Interviewer: What chemical problem does this site pose?

Designer: The target, a GIY-YIG nuclease family protein from Brumimicrobium, offers a mixed surface. An antibody Fv has to cover greasy strand and loop residues while also satisfying an acidic side chain and a polar helix. Every structure and outcome here is a computed prediction, and none is measured.

Interviewer: The target sequence is: MKTTKLYFTYMLSNYSNKLLYVGSSSNLSQRVHRHKIGYFEGHTKKYNINRLIYFETYTSIDEAIKREQQIKSYNRSKKNKLINKVNPQWRELEAPLNNF

The starting Fv, numbered sequentially along each chain, is: VH: EVQLQQSGPELVQPGASVKISCKTSGYDITFLSLHWVKQSHGKSLEWIGGIMPGIDRISYKQSFKDKATLTVDKSSSTAYMELNSLTSEDSAVYYCATKTFKYWGQGTLVTVSA VL: DILLTQSPAILSVSPGERVSFSCRASQSIGNNLHWFQQRINGSPRLLIEYASTLQSGIPSRFSGSGSGTDFTLTINSVESEDIADYYCQQLNQMPITFGSGTKLEIK

Here is the predicted structure of the unmutated complex.
């Protein structure tokens, strides 16, 4: 079986789970690693928003980006609903590989 | 926090098949992705394949495509690897590991006896 | 397939010495190179991810460096508990591959 490139829509939290960040990536494992080491300047570094707590997997980059925009428009209650459905303990998740 | 518990050692005859289990805990099945690794005595680690049940995707190293079959029982959060047509070259320790290889099972020794 | 060549096959050093493990990739893998320790009868243990990032719970005497094709794992003062095999692994492309390993012996 040949591998297919995967794309992700994801959410990060800070330690207390009070702050959320929504993004998309073609290489989530490297993106999360870079957040963890403070590679990116800005809001997520300033507030230590680097715990992966939610992701969705797509085979289309356009679907991942569209979903990112949709989730960004949700209020906090609706974002919490998404997370609570599949990760009710808000555990930090391992980022998946993008070539599978 | 994440635990991978593998089934116990197997002593089997040439030509037989064996099915190794890897029970996971601490992960929702939607996020489960497992890799299987072979280690022959005194040799390096060799990736066999992996399974992502959340998107029903299985990937094999080409040399194991006809040797190994990977499955998952989502209801029990248990992954399986079946090895068929065993020979002495299949005698090894087999590991399951998570997506980033941060968590590993304890290993399952398979011995193919004469 | 990306070949990872580890050298030497065996390192034999005295306690307290600095030791370095080499891993060379057959083509560039950026920083997607990871180091594992395996003690006798144990499962592999992740030490370093992305060439240089030390995992939580791993002693600070371990460090990693390199990018592209040439990578190094270093123990700055070897201790007896470091007796193990050490492997590199790449996750840059499928199939996932490991190096042949370097055995560390303590005199």
């Amino acid at each position: 079986m040949k591998t297919t490139k995967l794309y992700f829509t994801y959410m990060l939290s800070n330690y207390s789970n009070k702050l959320l960040y929504v993004g998309s990536s073609s290489n989530l494992s490297q993106r999360v690693h870079r957040h963890k080491i403070g590679y990116f300047e800005g809001h997520t570094k300033k507030y230590n928003i680097n715990r992966l707590i939610y992701f969705e997997t797509y085979t289309s980059i356009d679907e991942a980006i569209k979903r990112e925009q949709q989730i960004k428009s949700y209020n906090r209650s609706k974002k919490n609903k998404l997370i609570n459905k599949v990760n009710p303990q808000w555990r930090e998740l391992e980022a998946p590989l993008n070539n599978f | 926090e994440v635990q991978l518990q593998q089934s116990g050692p197997e002593l089997v005859q040439p030509g037989a098949s064996v099915k190794i289990s890897c029970k996971t805990s601490g992960y929702d099945i939607t996020f489960l992705s497992l890799h299987w690794v072979k280690q022959s005595h005194g040799k390096s680690l060799e990736w066999i394949g992996g399974i992502m049940p959340g998107i029903d995707r299985i990937s094999y190293k080409q040399s194991f495509k006809d040797k190994a079959t990977l499955t998952v029982d989502k209801s029990s959060s248990t992954a399986y690897m079946e090895l068929n047509s065993l020979t002495s070259e299949d005698s090894a320790v087999y590991y399951c590991a998570t997506k980033t290889f941060k968590y590993w099972g304890q290993g399952t020794l398979v011995t193919v006896s004469a | 397939d990306i070949l990872l060549t580890q050298s030497p096959a065996i390192l034999s050093v005295s306690p307290g010495e600095r030791v370095s493990f080499s891993c060379r990739a057959s083509q560039s893998i950026g920083n997607n190179l990871h180091w594992f320790q395996q003690r006798i009868n144990g499962s592999p243990r992740l030490l370093i991810e992305y060439a240089s990032t030390l995992q939580s719970g791993i002693p600070s005497r371990f460090s990693g460096s390199g990018s592209g094709t040439d990578f190094t794992l270093t123990i700055n003062s070897v201790e007896s508990e470091d007796i193990a095999d050490y492997y590199c692994q790449q996750l840059n492309q499928m199939p996932i591959t490991f190096g042949s390993g370097t055995k560390l012996e303590i005199k």

Each trial is compared with the template, the best design so far. Good or bad for binding: VL Y50E?

Designer: Very bad, by prediction. VL Y50, in CDR-L2, hydrogen-bonds to target S29 and the Q30 backbone and rests against Q30 and H33. With glutamate, no reliable pose emerges. A shorter, acidic side chain probably cannot replace the ring on this helix.

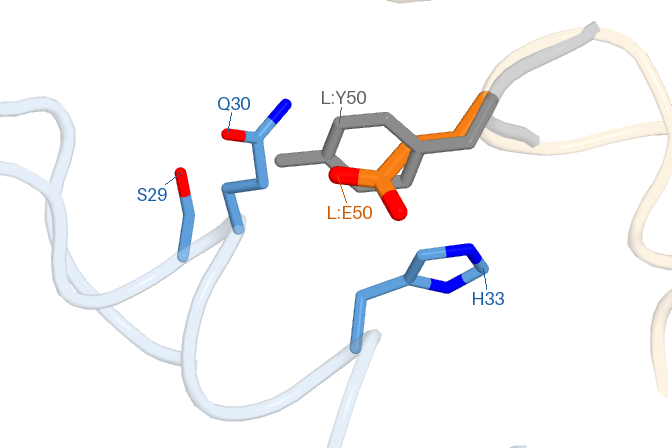
Close-up of VL Y50E laid onto the earlier pose, with the old side chain gray, the new one orange and target S29, Q30 and H33 blue. In every panel, a dashed line is a polar contact in that particular model; only those that persist from model to model count as bonds in the text.

Interviewer: Does VH F31G+I55L weaken or strengthen the grip?

Designer: It is predicted to weaken it greatly. VH F31, in CDR-H1, lies against target F55, V86, N87 and L93, while VH I55, in CDR-H2, covers target L6 and T57. The variant has no dependable pose. Stripping away the ring seems costly, but leucine's different branching may also matter.

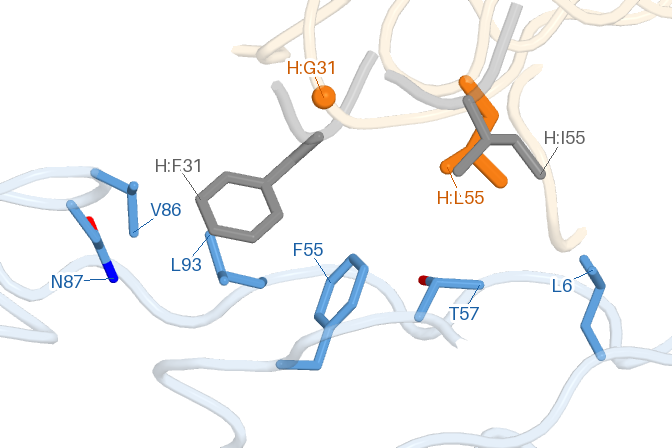
Close-up of VH F31G+I55L with target L6, F55, T57, V86, N87 and L93.

Interviewer: Rate VL N31F+L91K: helps, hurts or neutral?

Designer: It hurts badly in the prediction, leaving the placement uncertain. VL N31, in CDR-L1, hydrogen-bonds to target Q30, which phenylalanine cannot do. VL L91, in CDR-L3, has no steady target contact, though a charge there could disturb the antibody's own packing. Either could be responsible.

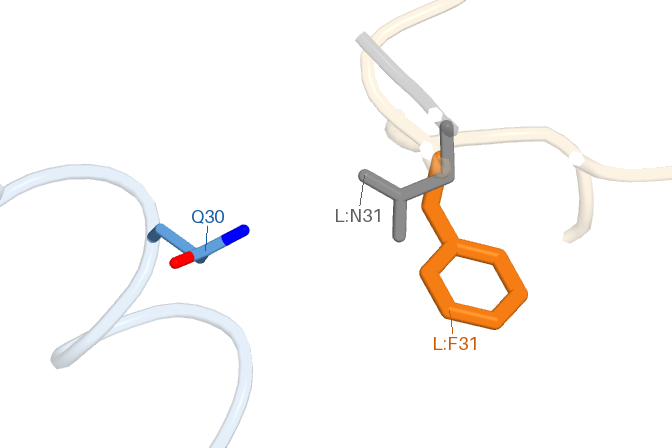
Close-up of VL N31F with target Q30.

Interviewer: Is VH S33D + VL Y50G good or bad for binding?

Designer: Very bad, as modelled, with no settled pose. Glycine removes the side chain that meets target S29, Q30 and H33. VH S33, in CDR-H1, has no regular contact to lose, and the effect of its new charge cannot be separated out.

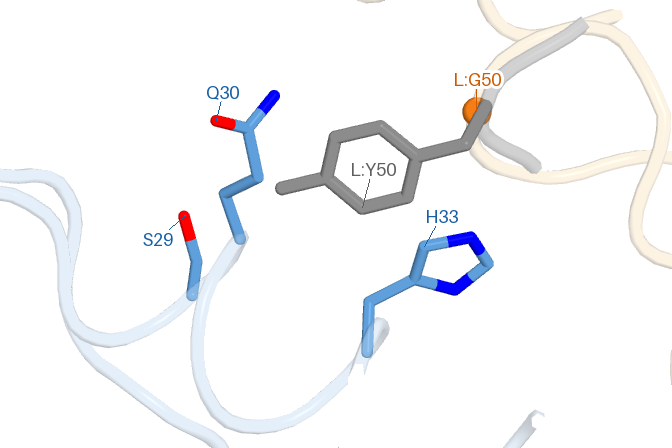
Close-up of VL Y50G laid onto the earlier pose, with target S29, Q30 and H33.

Interviewer: What does VL Y50A do to the grip?

Designer: It weakens the predicted grip. Alanine gives up the tyrosine's hold on the helix. Elsewhere, VH H35 leaves target F100, VH K99 leaves target P96, and VH T98 loses its hydrogen bond to target E94. That suggests reaching the helix helps seat VH too.

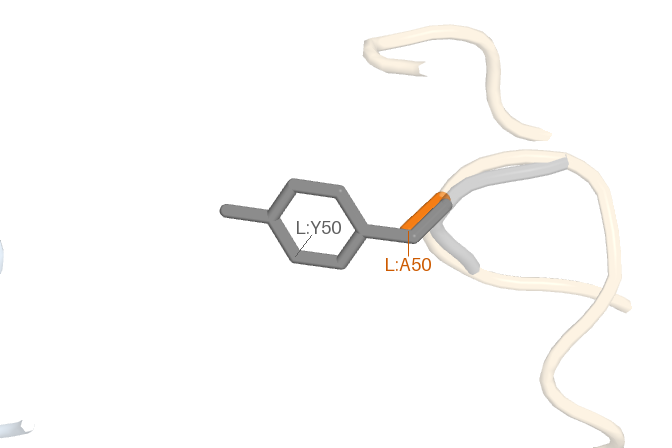
Close-up of VL Y50A, the old binder laid onto the new pose, with no target residue near enough to draw.

Interviewer: Does VH F31M+G50S help, hurt or make no difference?

Designer: It is expected to hurt severely, and no convincing pose appears. Methionine is greasy but lacks the flat ring that meets target F55, V86, N87 and L93. VH G50, in CDR-H2, only grazes target F100, and serine might crowd that spot.

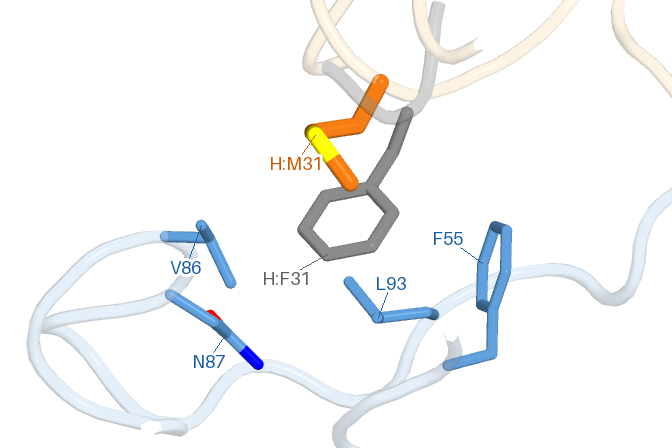
Close-up of VH F31M with target F55, V86, N87 and L93.

Interviewer: Good or bad: VH D28F + VL E49N?

Designer: Bad for predicted binding. At VH 28, in CDR-H1, a glancing touch on target V86 becomes packing against V86 and P88. But framework residue VL E49 hydrogen-bonds to target H33, which the shorter asparagine hardly reaches. The added packing may not repay that loss.

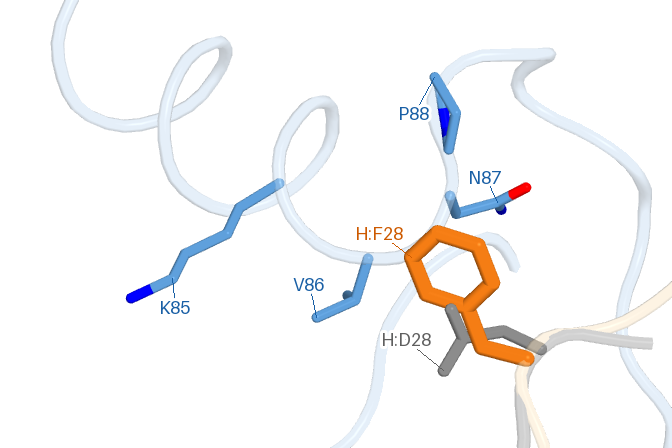
Close-up of VH D28F with target K85, V86, N87 and P88.

Interviewer: Does VH Y103T loosen or tighten the hold?

Designer: Neither, the modelled hold is essentially unchanged. The CDR-H3 tyrosine leans on target E94, and threonine makes no lasting contact, so that packing seems dispensable. The template keeps tyrosine.

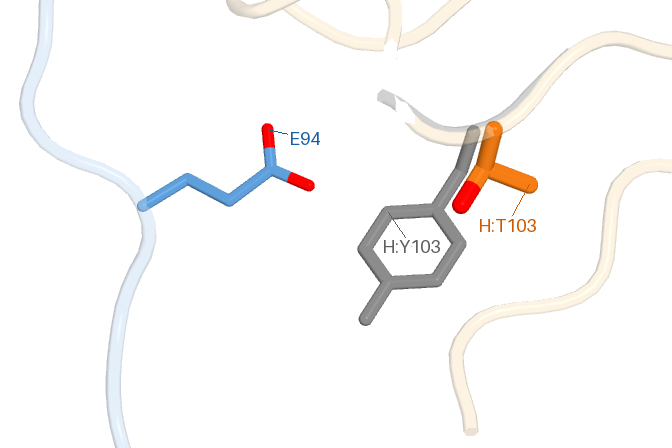
Close-up of VH Y103T with target E94.

Interviewer: How do you rate VH G50L+R57Y?

Designer: It hurts heavily, by prediction, and the pose is unresolved. VH R57, in CDR-H2, hydrogen-bonds to target T4 and the F100 backbone and packs against F100. Tyrosine lacks arginine's charge and spread of donors, while leucine adds bulk near target F100. Both are plausible causes.

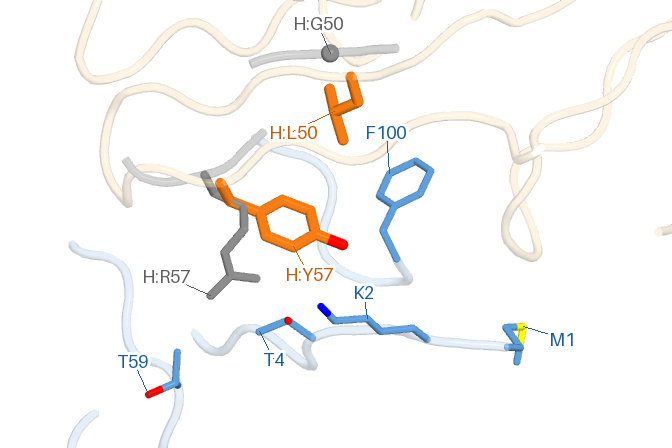
Close-up of VH G50L+R57Y with target M1, K2, T4, T59 and F100.

Interviewer: Good or bad for binding: VH T100R?

Designer: Good, the prediction says, and it becomes the template. The CDR-H3 threonine hydrogen-bonds to target E94 and packs against it. Arginine keeps the packing and bonds to target S29 instead, so its length apparently links loop and helix. VH S33 now bonds to target E94, and VH Y27 to the target E92 backbone. In exchange, VH T98 and VL E49 lose their bonds to target E94 and H33 respectively, and VH K99 leaves target P96.

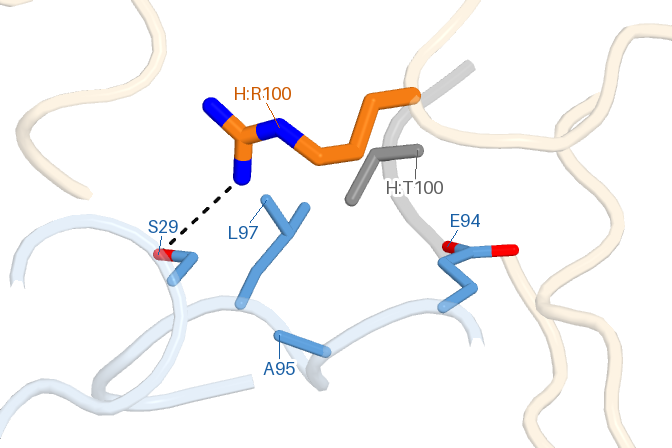
Close-up of VH T100R with target S29, E94, A95 and L97.

Interviewer: Does VH I58T + VL Y50R weaken or strengthen the grip?

Designer: It strengthens the computed grip, and both changes join the template. The VL tyrosine bonds to the target S29 backbone and covers Q30 and H33. Arginine both bonds to and lies along target H33, plausibly because it is long and can donate hydrogen bonds. VH 58, in CDR-H2, goes from brushing target F100 to no steady contact. VH I55 gains target F55 and P96, while VL N31 and T53 lose their contacts with target Q30 and H33 respectively. Neither change can take sole credit.

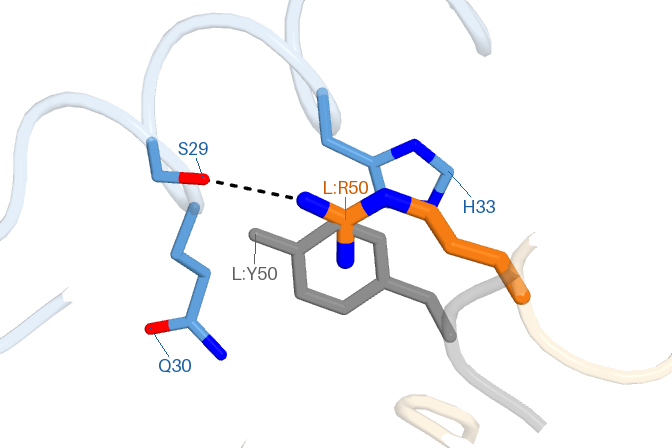
Close-up of VL Y50R with target S29, Q30 and H33.

Interviewer: Rate VH M52W + VL R50T: helps, hurts or neutral?

Designer: It hurts, as predicted. VH M52, in CDR-H2, covers target P96 and F100, and tryptophan adds target F55, E94 and A95. VH S33 also replaces VH S59 against target F100. The VL threonine still touches target H33 but loses the hydrogen bond. Broader contact does not rescue the pair, though tryptophan alone is untested.

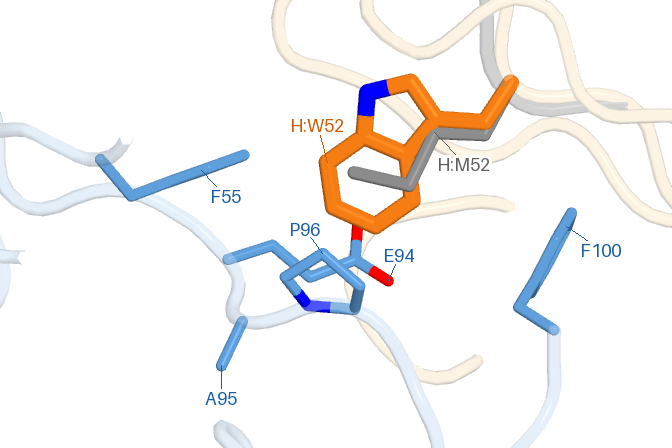
Close-up of VH M52W with target F55, E94, A95, P96 and F100.

Interviewer: Is VH I55F + VL N31D good or bad?

Designer: Very bad for modelled binding. VH I55 touches target F55, T57 and P96, whereas the new ring keeps only target F55. VL N31 bonds to target H33 in this template, but aspartate merely skims Q30 and H33. VH F31 also loses target N87, and VH R57 its bond to the target T4 backbone. Poor ring fit and the lost amide could both contribute.

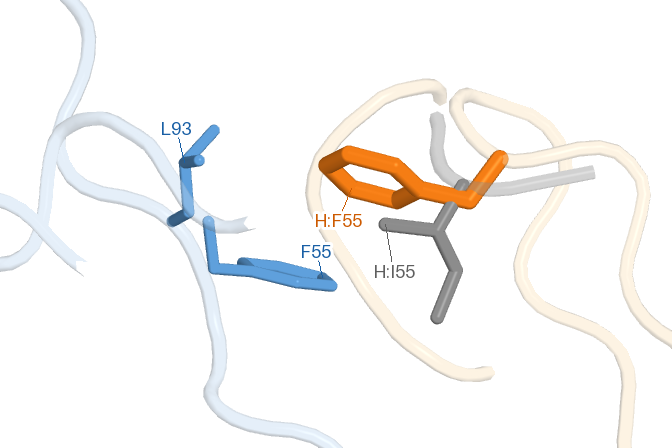
Close-up of VH I55F, the old binder laid onto the new pose, with target F55 and L93.

Interviewer: What happens to the grip with VH K99P + VL M94L?

Designer: It is predicted to strengthen, and both changes carry forward. In CDR-H3, lysine scarcely meets target E92 and E94, while proline sits against E94 and may stiffen the loop. In CDR-L3, leucine keeps methionine's contacts with target L97 and F100 and adds M1 and T3. The pose shifts, bringing VH Y27, D28 and F31 onto target L93, V86 and Y54 respectively. VH Y27 loses its bond to the target E92 backbone, and VH I55 leaves target F55 and P96. The gain belongs to the pair.

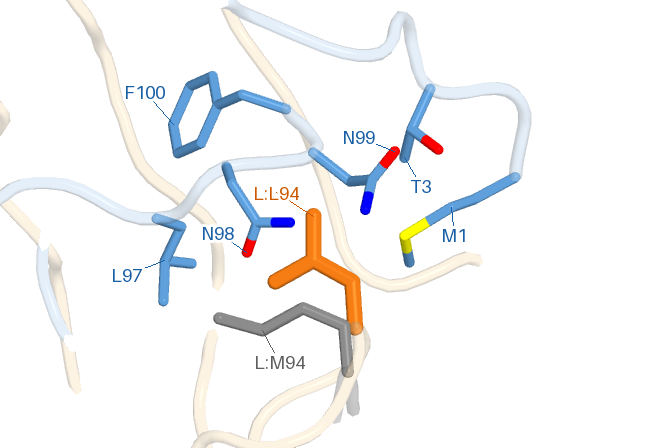
Close-up of VL M94L with target M1, T3, L97, N98, N99 and F100.

Interviewer: Does VH R57Y + VL I96N help, hurt or leave things level?

Designer: It hurts greatly in the prediction. Tyrosine still bonds to target T4 and packs on T4 and F100, but misses arginine's bond to the F100 backbone. In CDR-L3, the polar asparagine loses isoleucine's contact with target L97. VH H35 and M52 gain some packing, while VH Y27, VH I55 and VL R50 lose some. The two changes' shares remain unclear.

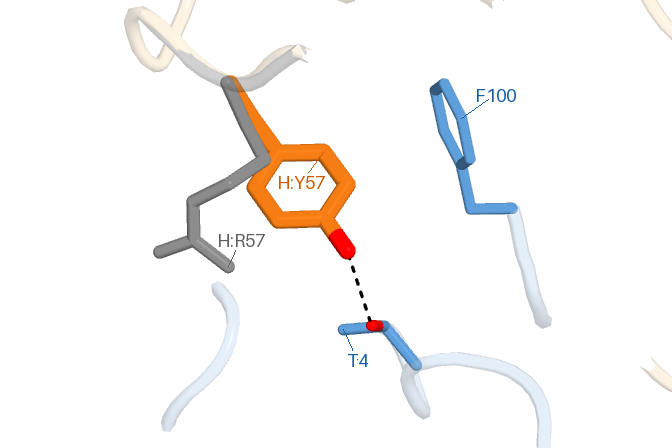
Close-up of VH R57Y, the old binder laid onto the new pose, with target T4 and F100.

Interviewer: Which design is best overall?

Designer: The one carrying VH I58T+K99P+T100R and VL Y50R+M94L. Its predicted binding is far better than the start's, with a confidently modelled interface.

Its sequence is: VH: EVQLQQSGPELVQPGASVKISCKTSGYDITFLSLHWVKQSHGKSLEWIGGIMPGIDRTSYKQSFKDKATLTVDKSSSTAYMELNSLTSEDSAVYYCATPRFKYWGQGTLVTVSA VL: DILLTQSPAILSVSPGERVSFSCRASQSIGNNLHWFQQRINGSPRLLIERASTLQSGIPSRFSGSGSGTDFTLTINSVESEDIADYYCQQLNQLPITFGSGTKLEIK

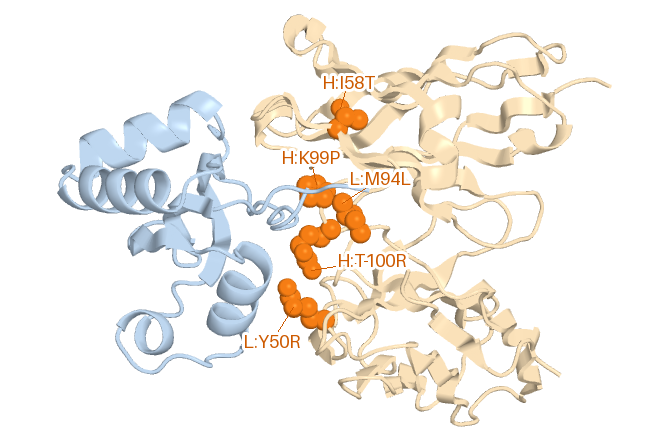
The whole final complex, with the target pale blue, the binder pale orange and side chains that differ from the start as orange spheres.

Interviewer: What does this target want from a binder?

Designer: The predictions favor long hydrogen-bond donors at the polar spots. VH R100, the only improvement isolated on its own, spans target S29 and E94. VL R50 ends up bonded to target S29 and lying against Q30 and H33, and VH R57 ties target T4 to the F100 backbone.

The greasy parts appear to want well-fitted hydrophobic side chains: aromatic VH F31 over target Y54, F55, V86 and L93, VH M52 and I55 around target L6, and VL L94 and I96 against target L97. Compact VH P99 sits beside target E94.

The predictions argue against a small or acidic residue at VL 50. With less certainty, because these changes come in pairs, they also argue against removing the VH F31 ring, enlarging VH G50, or replacing VH I55, VH R57 or VL N31.